The target is a DUF2258 domain-containing protein from the TACK group.

Target sequence: MPKEDETRDLERAEEYEQTIARATAIGKNKMELSTGLIIAARYADKLRRVALVAFSKMVPKDIIIRDISELNKQLYDVIVNQMKIDKLDVIRILVDAEYDEQNQKLVFSNVRIIRYLTEEQCSKKYEEVNKQLEEYKKKYEELSRQVEEFKEKIRQVEEALKALT

Starting nanobody, numbered sequentially rather than by an antibody scheme: QVQLQESGGGLVQAGGSLRLSCAASGSTDGINAMGWYRQAPGKQRELVAVIELLNKNYADSVKGRFTISRDNAKNTVYLQMDSLRPEDTAVYYCNAEQQDFIPRDYWGQGTQVTVSS

Folding the sequences together gives this model.
Amino acid sequence: MPKEDETRDLERAEEYEQTIARATAIGKNKMELSTGLIIAARYADKLRRVALVAFSKMVPKDIIIRDISELNKQLYDVIVNQMKIDKLDVIRILVDAEYDEQNQKLVFSNVRIIRYLTEEQCSKKYEEVNKQLEEYKKKYEELSRQVEEFKEKIRQVEEALKALT
Amino acid sequence: QVQLQESGGGLVQAGGSLRLSCAASGSTDGINAMGWYRQAPGKQRELVAVIELLNKNYADSVKGRFTISRDNAKNTVYLQMDSLRPEDTAVYYCNAEQQDFIPRDYWGQGTQVTVSS
């Protein structure tokens, strides 16, 4: 079998794993938390459940709930006010979480929020880009006409000067 | 389509503080990251601080002295610069990265920060 088939199968397996919720160990007391693909309105419940599954055996549940609730409050501002994601949009959130035993808290870092567009949403953005392209084409054509008019005026002046000699 | 307006630069004595502001206007949807770069005379432009979503990153030379923050309601990023040193003297540029169908980068005109000894 060609090596290209093996590469394609490996790539498809990676895509599949990105769609599911998971917690992956990335160090001592450190986990990468992923919601998988979710409707944006469900992100807070999903992150809480993933965090509880990931940390319940090493972190008291009240600490997990407290600290994920604070993260979810901060994420709400980013999702709603900064990124302006609609509640029915499909997203995936990844975050690294590490238990700081000395301070008895979860520390979050490396927040990633991936937004997925429907075919309709992609078509609308494509139409917007095409409109901008057509506007630039019109401006370019008009400038080109102006340049040609200026060149013709220069040629007319040159011819008039020749006639004097 | 996005305009960045810096303010807050100036002359300050070593050990002093300044707060830079950069307000984004225009088509600001999809700006995921905003930050500050600086360029001293004869040197290349270097990253100072960036905030992307909730993630903050600083150049090693400014960690513990500078703090980046963002007000999403105002589309404004701030750089609080404390314990300033003469080597912090540079033109500071605001940068915004817009994640749209076509990714775009925007830069401000720059604001001068001069730290005297």
């Amino acid at each position: 079998m060609p090596k290209e088939d093996e590469t394609r199968d490996l790539e498809r397996a990676e895509e599949y794993e990105q769609t599911i919720a998971r917690a992956t160990a990335i160090g001592k007391n450190k986990m990468e938390l992923s919601t998988g693909l979710i409707i944006a309105a469900r992100y807070a419940d999903k992150l809480r459940r993933v965090a509880l599954v990931a940390f319940s055996k090493m972190v008291p549940k009240d600490i997990i709930i407290r600290d994920i609730s604070e993260l979810n409050k901060q994420l709400y501002d980013v999702i709603v006010n900064q990124m302006k994601i609609d509640k029915l949009d499909v997203i995936r959130i990844l975050v690294d979480a590490e238990y700081d035993e000395q301070n008895q808290k979860l520390v979050f870092s490396n927040v990633r929020i991936i937004r997925y567009l429907t075919e309709e949403q992609c078509s609308k953005k494509y139409e917007e880009v095409n409109k901008q392209l057509e506007e630039y084409k019109k401006k370019y054509e008009e400038l080109s006409r102006q340049v040609e008019e200026f060149k013709e005026k220069i040629r007319q002046v040159e011819e008039a000067l020749k006639a004097l000699t | 389509q996005v305009q960045l307006q810096e303010s807050g630069g100036g002359l300050v004595q070593a050990g002093g503080s300044l707060r830079l502001s950069c307000a984004a206007s225009g088509s600001t949807d999809g700006i995921n990251a905003m930050g500050w770069y600086r360029q001293a005379p004869g040197k290349q432009r270097e990253l100072v601080a960036v905030i992307e979503l909730l993630n903050k990153n600083y150049a090693d030379s400014v960690k513990g002295r500078f703090t980046i923050s963002r007000d999403n309601a105002k589309n404004t990023v701030y750089l609080q610069m404390d314990s300033l040193r003469p080597e912090d003297t540079a033109v500071y540029y605001c940068n915004a990265e817009q994640q749209d169908f076509i990714p775009r980068d925007y830069w401000g005109q720059g604001t001068q920060v001069t730290v005297s000894s």

All structures and outcomes here are computed predictions, not laboratory measurements.

What happens when the binder takes the swaps Asp29Arg in CDR1 and Asp105Ser in CDR3? Predicted affinity rises, and this mutant becomes the running best. Asp29 forms a salt bridge with the target's Lys84, whereas Arg29 rests against that lysine, near the like charges of target Arg115 and Lys125. Position 105 has no lasting contact before or after, and binder Asn32 loses a backbone hydrogen bond to target Gln82. These contacts do not explain the gain, and neither swap can take sole credit.

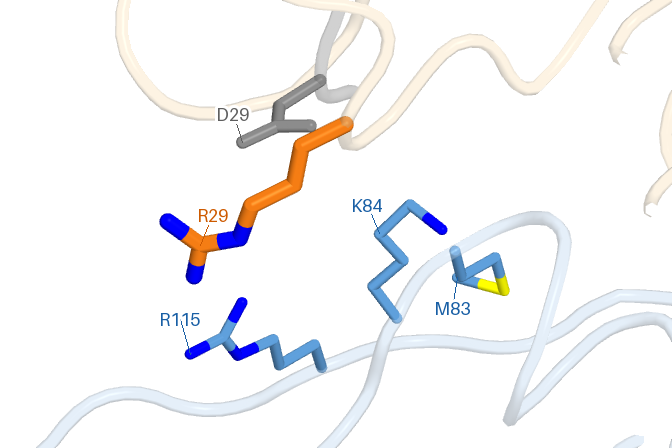
Asp29Arg, with the old side chain in gray, the new one in orange, and the target's Met83, Lys84 and Arg115 in blue. Here and below, any dashes link polar atoms that lie close in one sampled model; the text follows the consensus of the predictions, so the two can differ.

How does the running best respond to Asn32Gln in CDR1 together with Phe101Arg in CDR3? The predicted effect is strongly negative, and both swaps are dropped. Asn32 lies against the target's Met83 and Phe101 against its Lys125, but the mutant cannot be placed reliably, so its contacts are unknown. An arginine beside that lysine might be repelled, though either swap could be responsible.

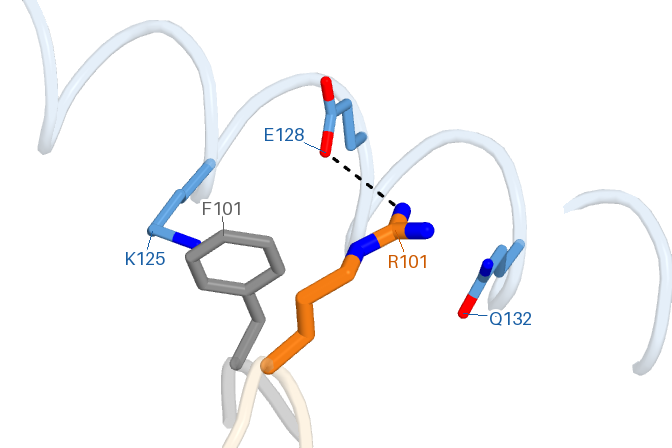
Phe101Arg, shown with the target's Lys125, Glu128 and Gln132.

What does Ile102Gly do in CDR3? It is expected to hurt, so isoleucine stays. Ile102 makes a hydrophobic contact with the target's Val129 that glycine, lacking a side chain, does not replace. Binder Arg29 also stops leaning on target Lys84. Lost packing and a floppier loop are both plausible causes.

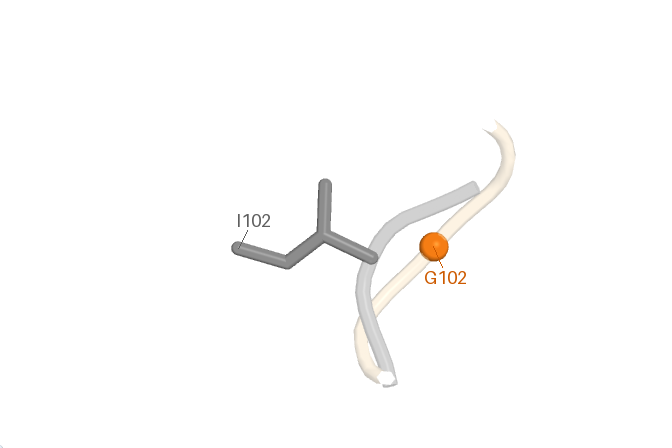
Ile102Gly, with the old binder laid onto the new pose and no target residue near enough to draw.

What if Arg29Asp is paired with Gly30Asn next door? Predicted affinity is about level, and the running best is unchanged. Asp29 restores the salt bridge to the target's Lys84 and removes a positive charge from a positive neighborhood. Where Gly30 only grazes target Gln82 and Met83, Asn30 hydrogen-bonds to target Arg115. Contacts that look attractive need not add up to a net gain.

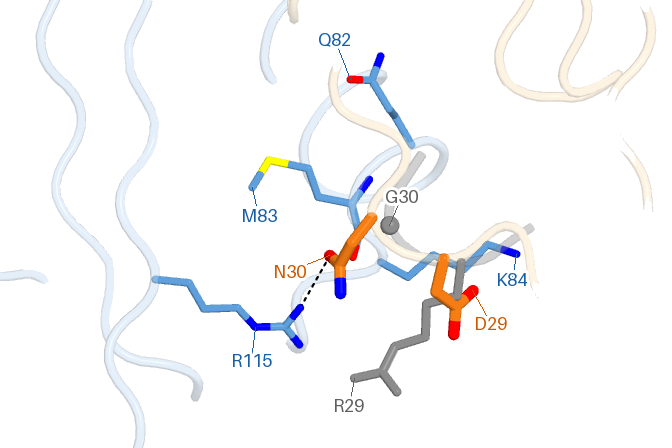
Arg29Asp and Gly30Asn beside the target's Gln82, Met83, Lys84 and Arg115.

How does a mutant with Ile31Asn in CDR1 and Leu53His in CDR2 fare? It is expected to be a weaker binder and is set aside. Leu53 nestles among the target's Val78, Met83, Val111, Arg112 and Ile113. Histidine adds a hydrogen bond to the Ile113 backbone but gives up Met83 and Val111. Position 31 goes from brushing target Gln82 to making a backbone hydrogen bond with it, while binder Asn72 loses its own bond to Gln82. A polar ring may suit the largely hydrophobic patch poorly, although the swaps are not tested separately.

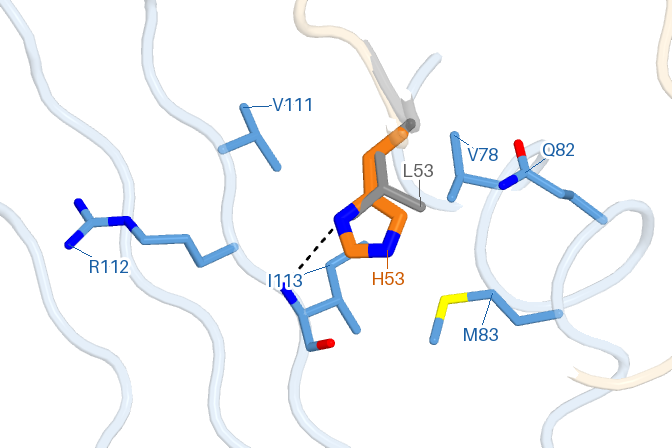
Leu53His among the target's Val78, Gln82, Met83, Val111, Arg112 and Ile113.

What comes of Asn32Leu in CDR1? Predicted affinity falls, and asparagine is retained. Leucine might seem a natural partner for the target's Met83, yet it only skims Met83 and Gln82, whereas Asn32 sits against the methionine. Elsewhere, the binder's Leu53, Ile102 and Arg104 lose their contacts with the target's Arg112, Val129 and Gln132, respectively, suggesting a disturbance that spreads beyond CDR1.

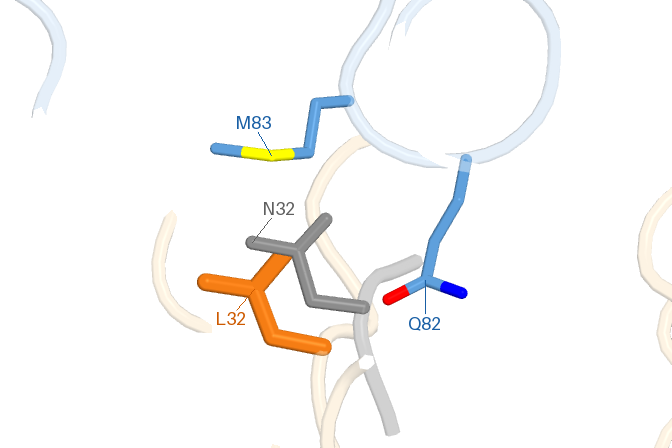
Asn32Leu next to the target's Gln82 and Met83.

Which way does Pro103Ile in CDR3 move the prediction? The swap is expected to help, and it joins the running best. Neither proline nor isoleucine touches the target consistently, so the contacts offer no explanation. Proline restricts the backbone, and replacing it may let the loop settle more comfortably, but that is conjecture.

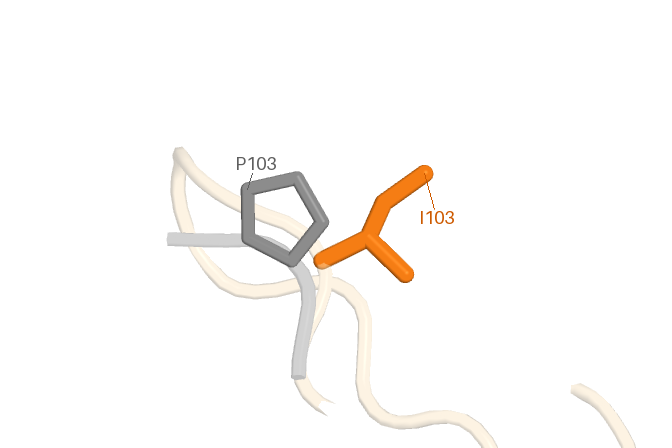
Pro103Ile, with no target residue close enough to be drawn.

What is the effect of combining Ile31Phe and Leu53Phe? The predicted effect is roughly neutral, and the pair is not kept. Phe31 makes backbone hydrogen bonds with the target's Gln82, which Ile31 hardly reaches. Phe53 keeps leucine's target partners except Val78. Meanwhile, binder Asn32 trades its contact with target Met83 for a backbone hydrogen bond to Gln82, and binder Arg29 loses both its packing and its hydrogen bond at target Lys84. Gains and losses may cancel.

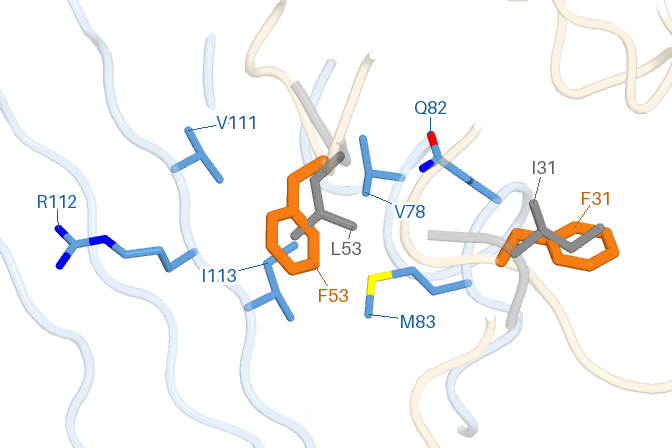
Leu53Phe and Ile31Phe with the target's Val78, Gln82, Met83, Val111, Arg112 and Ile113.

How does Asn32Asp, which adds a negative charge to CDR1, turn out? It is expected to hurt and is discarded. Aspartate is close to asparagine in shape, but it leaves the target's Met83 and only brushes its Gln82. A new backbone hydrogen bond between binder Ile31 and Gln82 does not compensate. Since leucine also lowers predicted affinity, this position seems to prefer a side chain that is polar but uncharged.

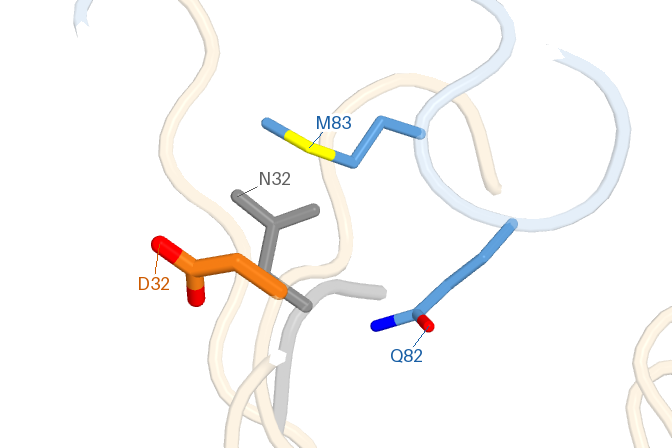
Asn32Asp near the target's Gln82 and Met83.

What about Thr28Phe, earlier in the same loop? Predicted affinity falls, leaving the running best as it is. Thr28 lightly touches the target's Gln82, while the phenylalanine finds no stable partner. Binder Asp100 gains contact with target Lys125, but binder Arg29 no longer packs against target Lys84 or bonds to its backbone. The bulky ring may unsettle its neighbor.

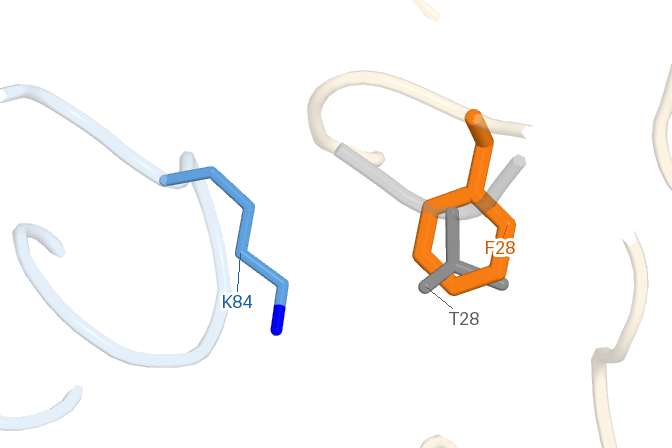
Thr28Phe and the target's Lys84, with the old binder laid onto the new pose.

What does Leu53Phe do on its own? The mutant is expected to be a stronger binder and becomes the running best. The ring lets go of the target's Val78 but still covers Met83, Val111, Arg112 and Ile113, and its broad nonpolar face may fit them better. Binder Arg29 gains a salt bridge to target Asp86, and binder Ile31 and Asn32 gain backbone hydrogen bonds to target Gln82, although Asn32 leaves Met83 and binder Asn72 loses its bond to Gln82. The comparison suggests that Ile31Phe masks this benefit in the earlier pair.

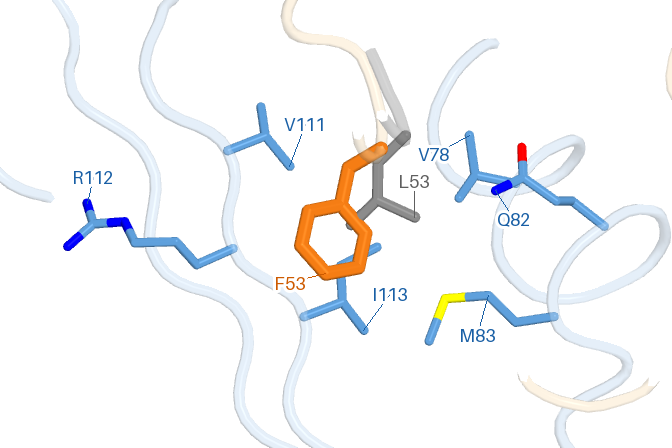
Leu53Phe amid the target's Val78, Gln82, Met83, Val111, Arg112 and Ile113.

With Phe53 in place, what follows from Arg29Asp alone? Predicted affinity falls sharply, so arginine stays. Aspartate still lies against the target's Lys84 and forms a salt bridge with it, but forfeits the hydrogen bond to that residue's backbone and the salt bridge to target Asp86. Those links may outweigh arginine's closeness to target Arg115. The earlier neutral mutant with Asp29 differs in carrying Asn30 and in having no Asp86 bridge to lose, so context appears to matter.

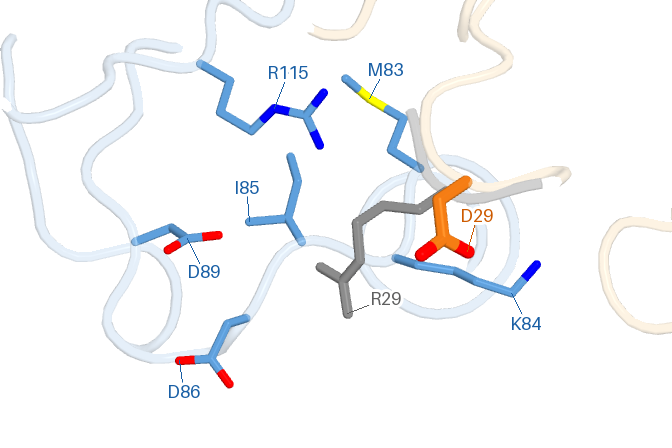
Arg29Asp with the target's Met83, Lys84, Ile85, Asp86, Asp89 and Arg115.

How does Arg29Tyr compare with the running best? Its predicted effect is negative, and it is not carried forward. Tyrosine lies against the target's Arg115 and hydrogen-bonds to it, in place of arginine's links to target Lys84 and Asp86. The binder also loses Gly30's backbone bond to target Met83, Asp100's salt bridge to Arg115 and Phe101's contact with target Cys122. Relieving the like-charge pairing apparently does not repay those losses.

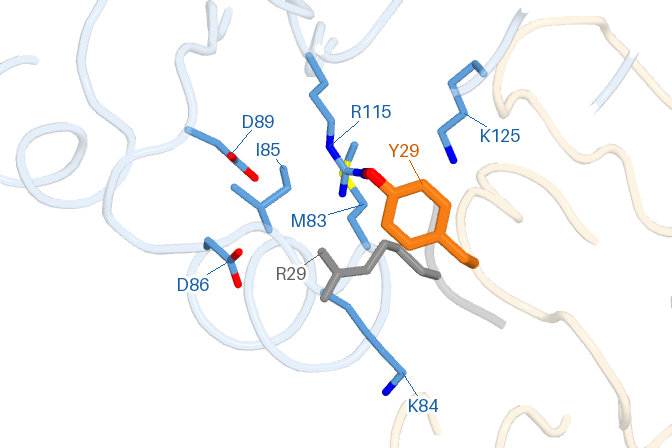
Arg29Tyr with the target's Met83, Lys84, Ile85, Asp86, Asp89, Arg115 and Lys125.

Where does Thr28Ile in CDR1 leave the design? Predicted affinity holds about steady, and threonine remains. Isoleucine settles against the target's Lys84, whereas threonine only grazes Lys84 and Gln82. Binder Gln1 and Asn32 lose their hydrogen bonds to target Tyr136 and Gln82, respectively. Isoleucine branches near the backbone as threonine does, which may be why it is tolerated better than phenylalanine.

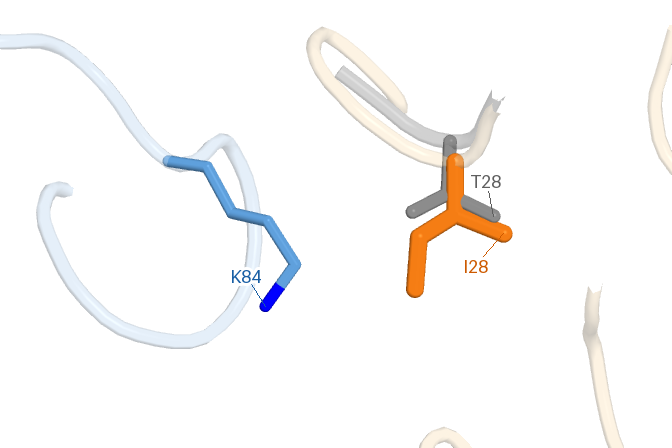
Thr28Ile beside the target's Lys84.

What happens with Arg104Leu in CDR3? The swap is expected to hurt and is left out. Arg104 hydrogen-bonds to the target's Gln132, while the shorter, nonpolar leucine makes no lasting contact. Reach and a hydrogen-bond donor probably both count here.

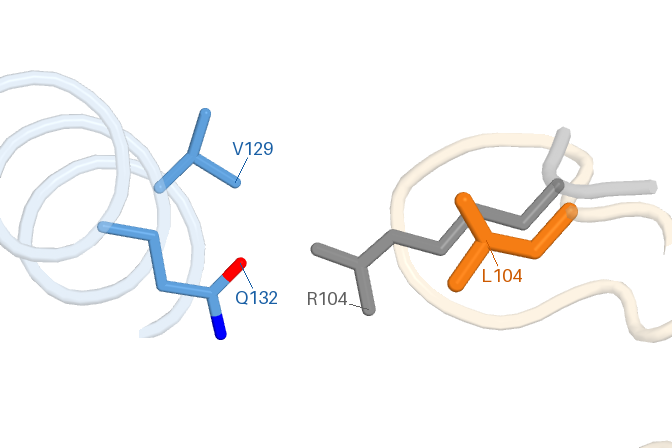
Arg104Leu near the target's Val129 and Gln132.

How does CDR2 take Leu54Ala? The mutant is expected to be a much weaker binder, and leucine is kept. Leu54 fits against the target's helical residues Gln74, Leu75 and Val78 and its strand residue Val111. Alanine scarcely reaches the valines and loses the rest. Its methyl group probably leaves a hydrophobic hollow between helix and strand unfilled.

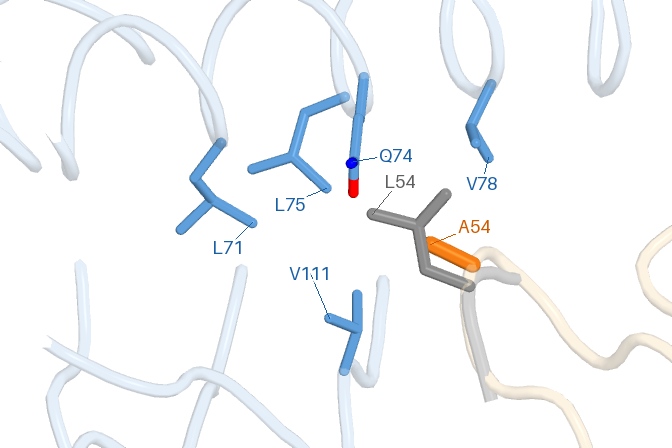
Leu54Ala among the target's Leu71, Gln74, Leu75, Val78 and Val111.

What results from Phe53Ser at the neighboring position? Predicted affinity falls steeply, so phenylalanine stays. Serine keeps contact with the target's Val111 but loses Met83, Arg112 and Ile113. Binder Asn32 returns to Met83, yet it and Ile31 lose their backbone bonds to target Gln82, and binder Gln1 loses its bond to target Tyr136. Taken with the leucine and histidine mutants, this points to a need for nonpolar bulk.

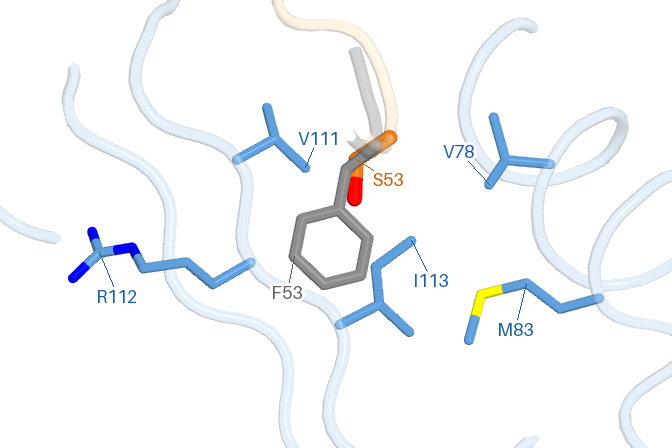
Phe53Ser with the target's Val78, Met83, Val111, Arg112 and Ile113.

What do Ile31Met in CDR1 and Asp100Ser in CDR3 do together? The predicted effect is negative, and neither is adopted. Asp100 forms salt bridges with the target's Arg115 and Lys125, whereas serine merely brushes the lysine. Met31 lacks isoleucine's backbone bond to target Gln82. Binder Phe53 gains contact with target Val78, but binder Gln1 and Arg70 lose hydrogen bonds to target Tyr136 and Gln82. Lost charge pairing is a likely cause, though its share cannot be separated.

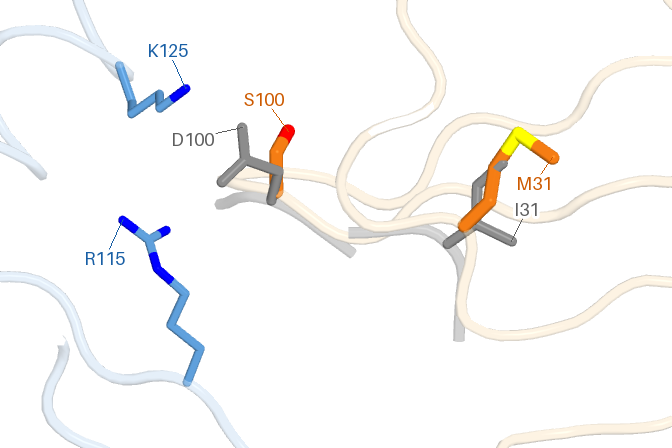
Asp100Ser and Ile31Met, shown with the target's Arg115 and Lys125.

The best design overall carries Asp29Arg, Leu53Phe, Pro103Ile and Asp105Ser. Its interface is modelled with confidence, and it is expected to be a much stronger binder than the starting nanobody.

Final sequence: QVQLQESGGGLVQAGGSLRLSCAASGSTRGINAMGWYRQAPGKQRELVAVIEFLNKNYADSVKGRFTISRDNAKNTVYLQMDSLRPEDTAVYYCNAEQQDFIIRSYWGQGTQVTVSS

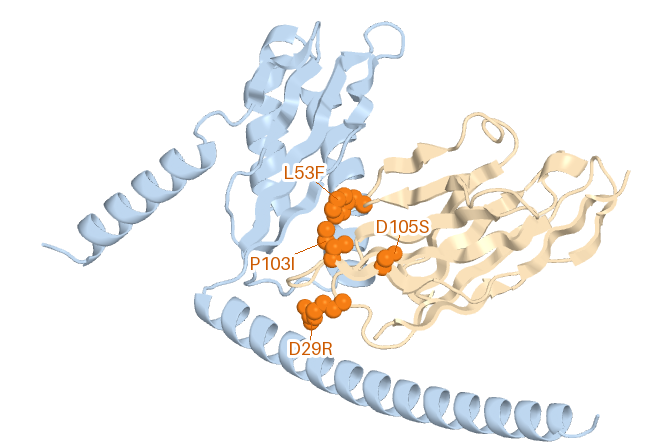
The whole final complex, with the target in pale blue, the binder in pale orange and the side chains that differ from the start as orange spheres.

Against this target, the predictions favor large hydrophobic side chains in CDR2: phenylalanine at 53 over the target's Met83 and its Val111 to Ile113 strand, and leucine at 54 between that strand and the helix bearing Leu75 and Val78. In CDR1, with Phe53 present, they favor arginine at 29, reaching the target's Lys84 backbone and Asp86, and neutral, polar asparagine at 32. Binder positions 30 to 32 contribute backbone hydrogen bonds with target Gln82 and Met83.

In CDR3, the predictions favor isoleucine over glycine at 102 and over proline at 103, and a long hydrogen-bond donor at 104 facing target Gln132. Asp100, paired with the target's Arg115 and Lys125, and Phe101, lying along the target helix from Cys122 to Val129, also look worth keeping, though each is changed only alongside another swap.

The predictions argue against small side chains at 53 or 54, aspartate or tyrosine as a lone swap at 29, leucine or aspartate at 32, and phenylalanine at 28 or, probably, 31. They also counsel against judging a swap only by its nearest target residue, since a promising new contact can come at the cost of others across the interface.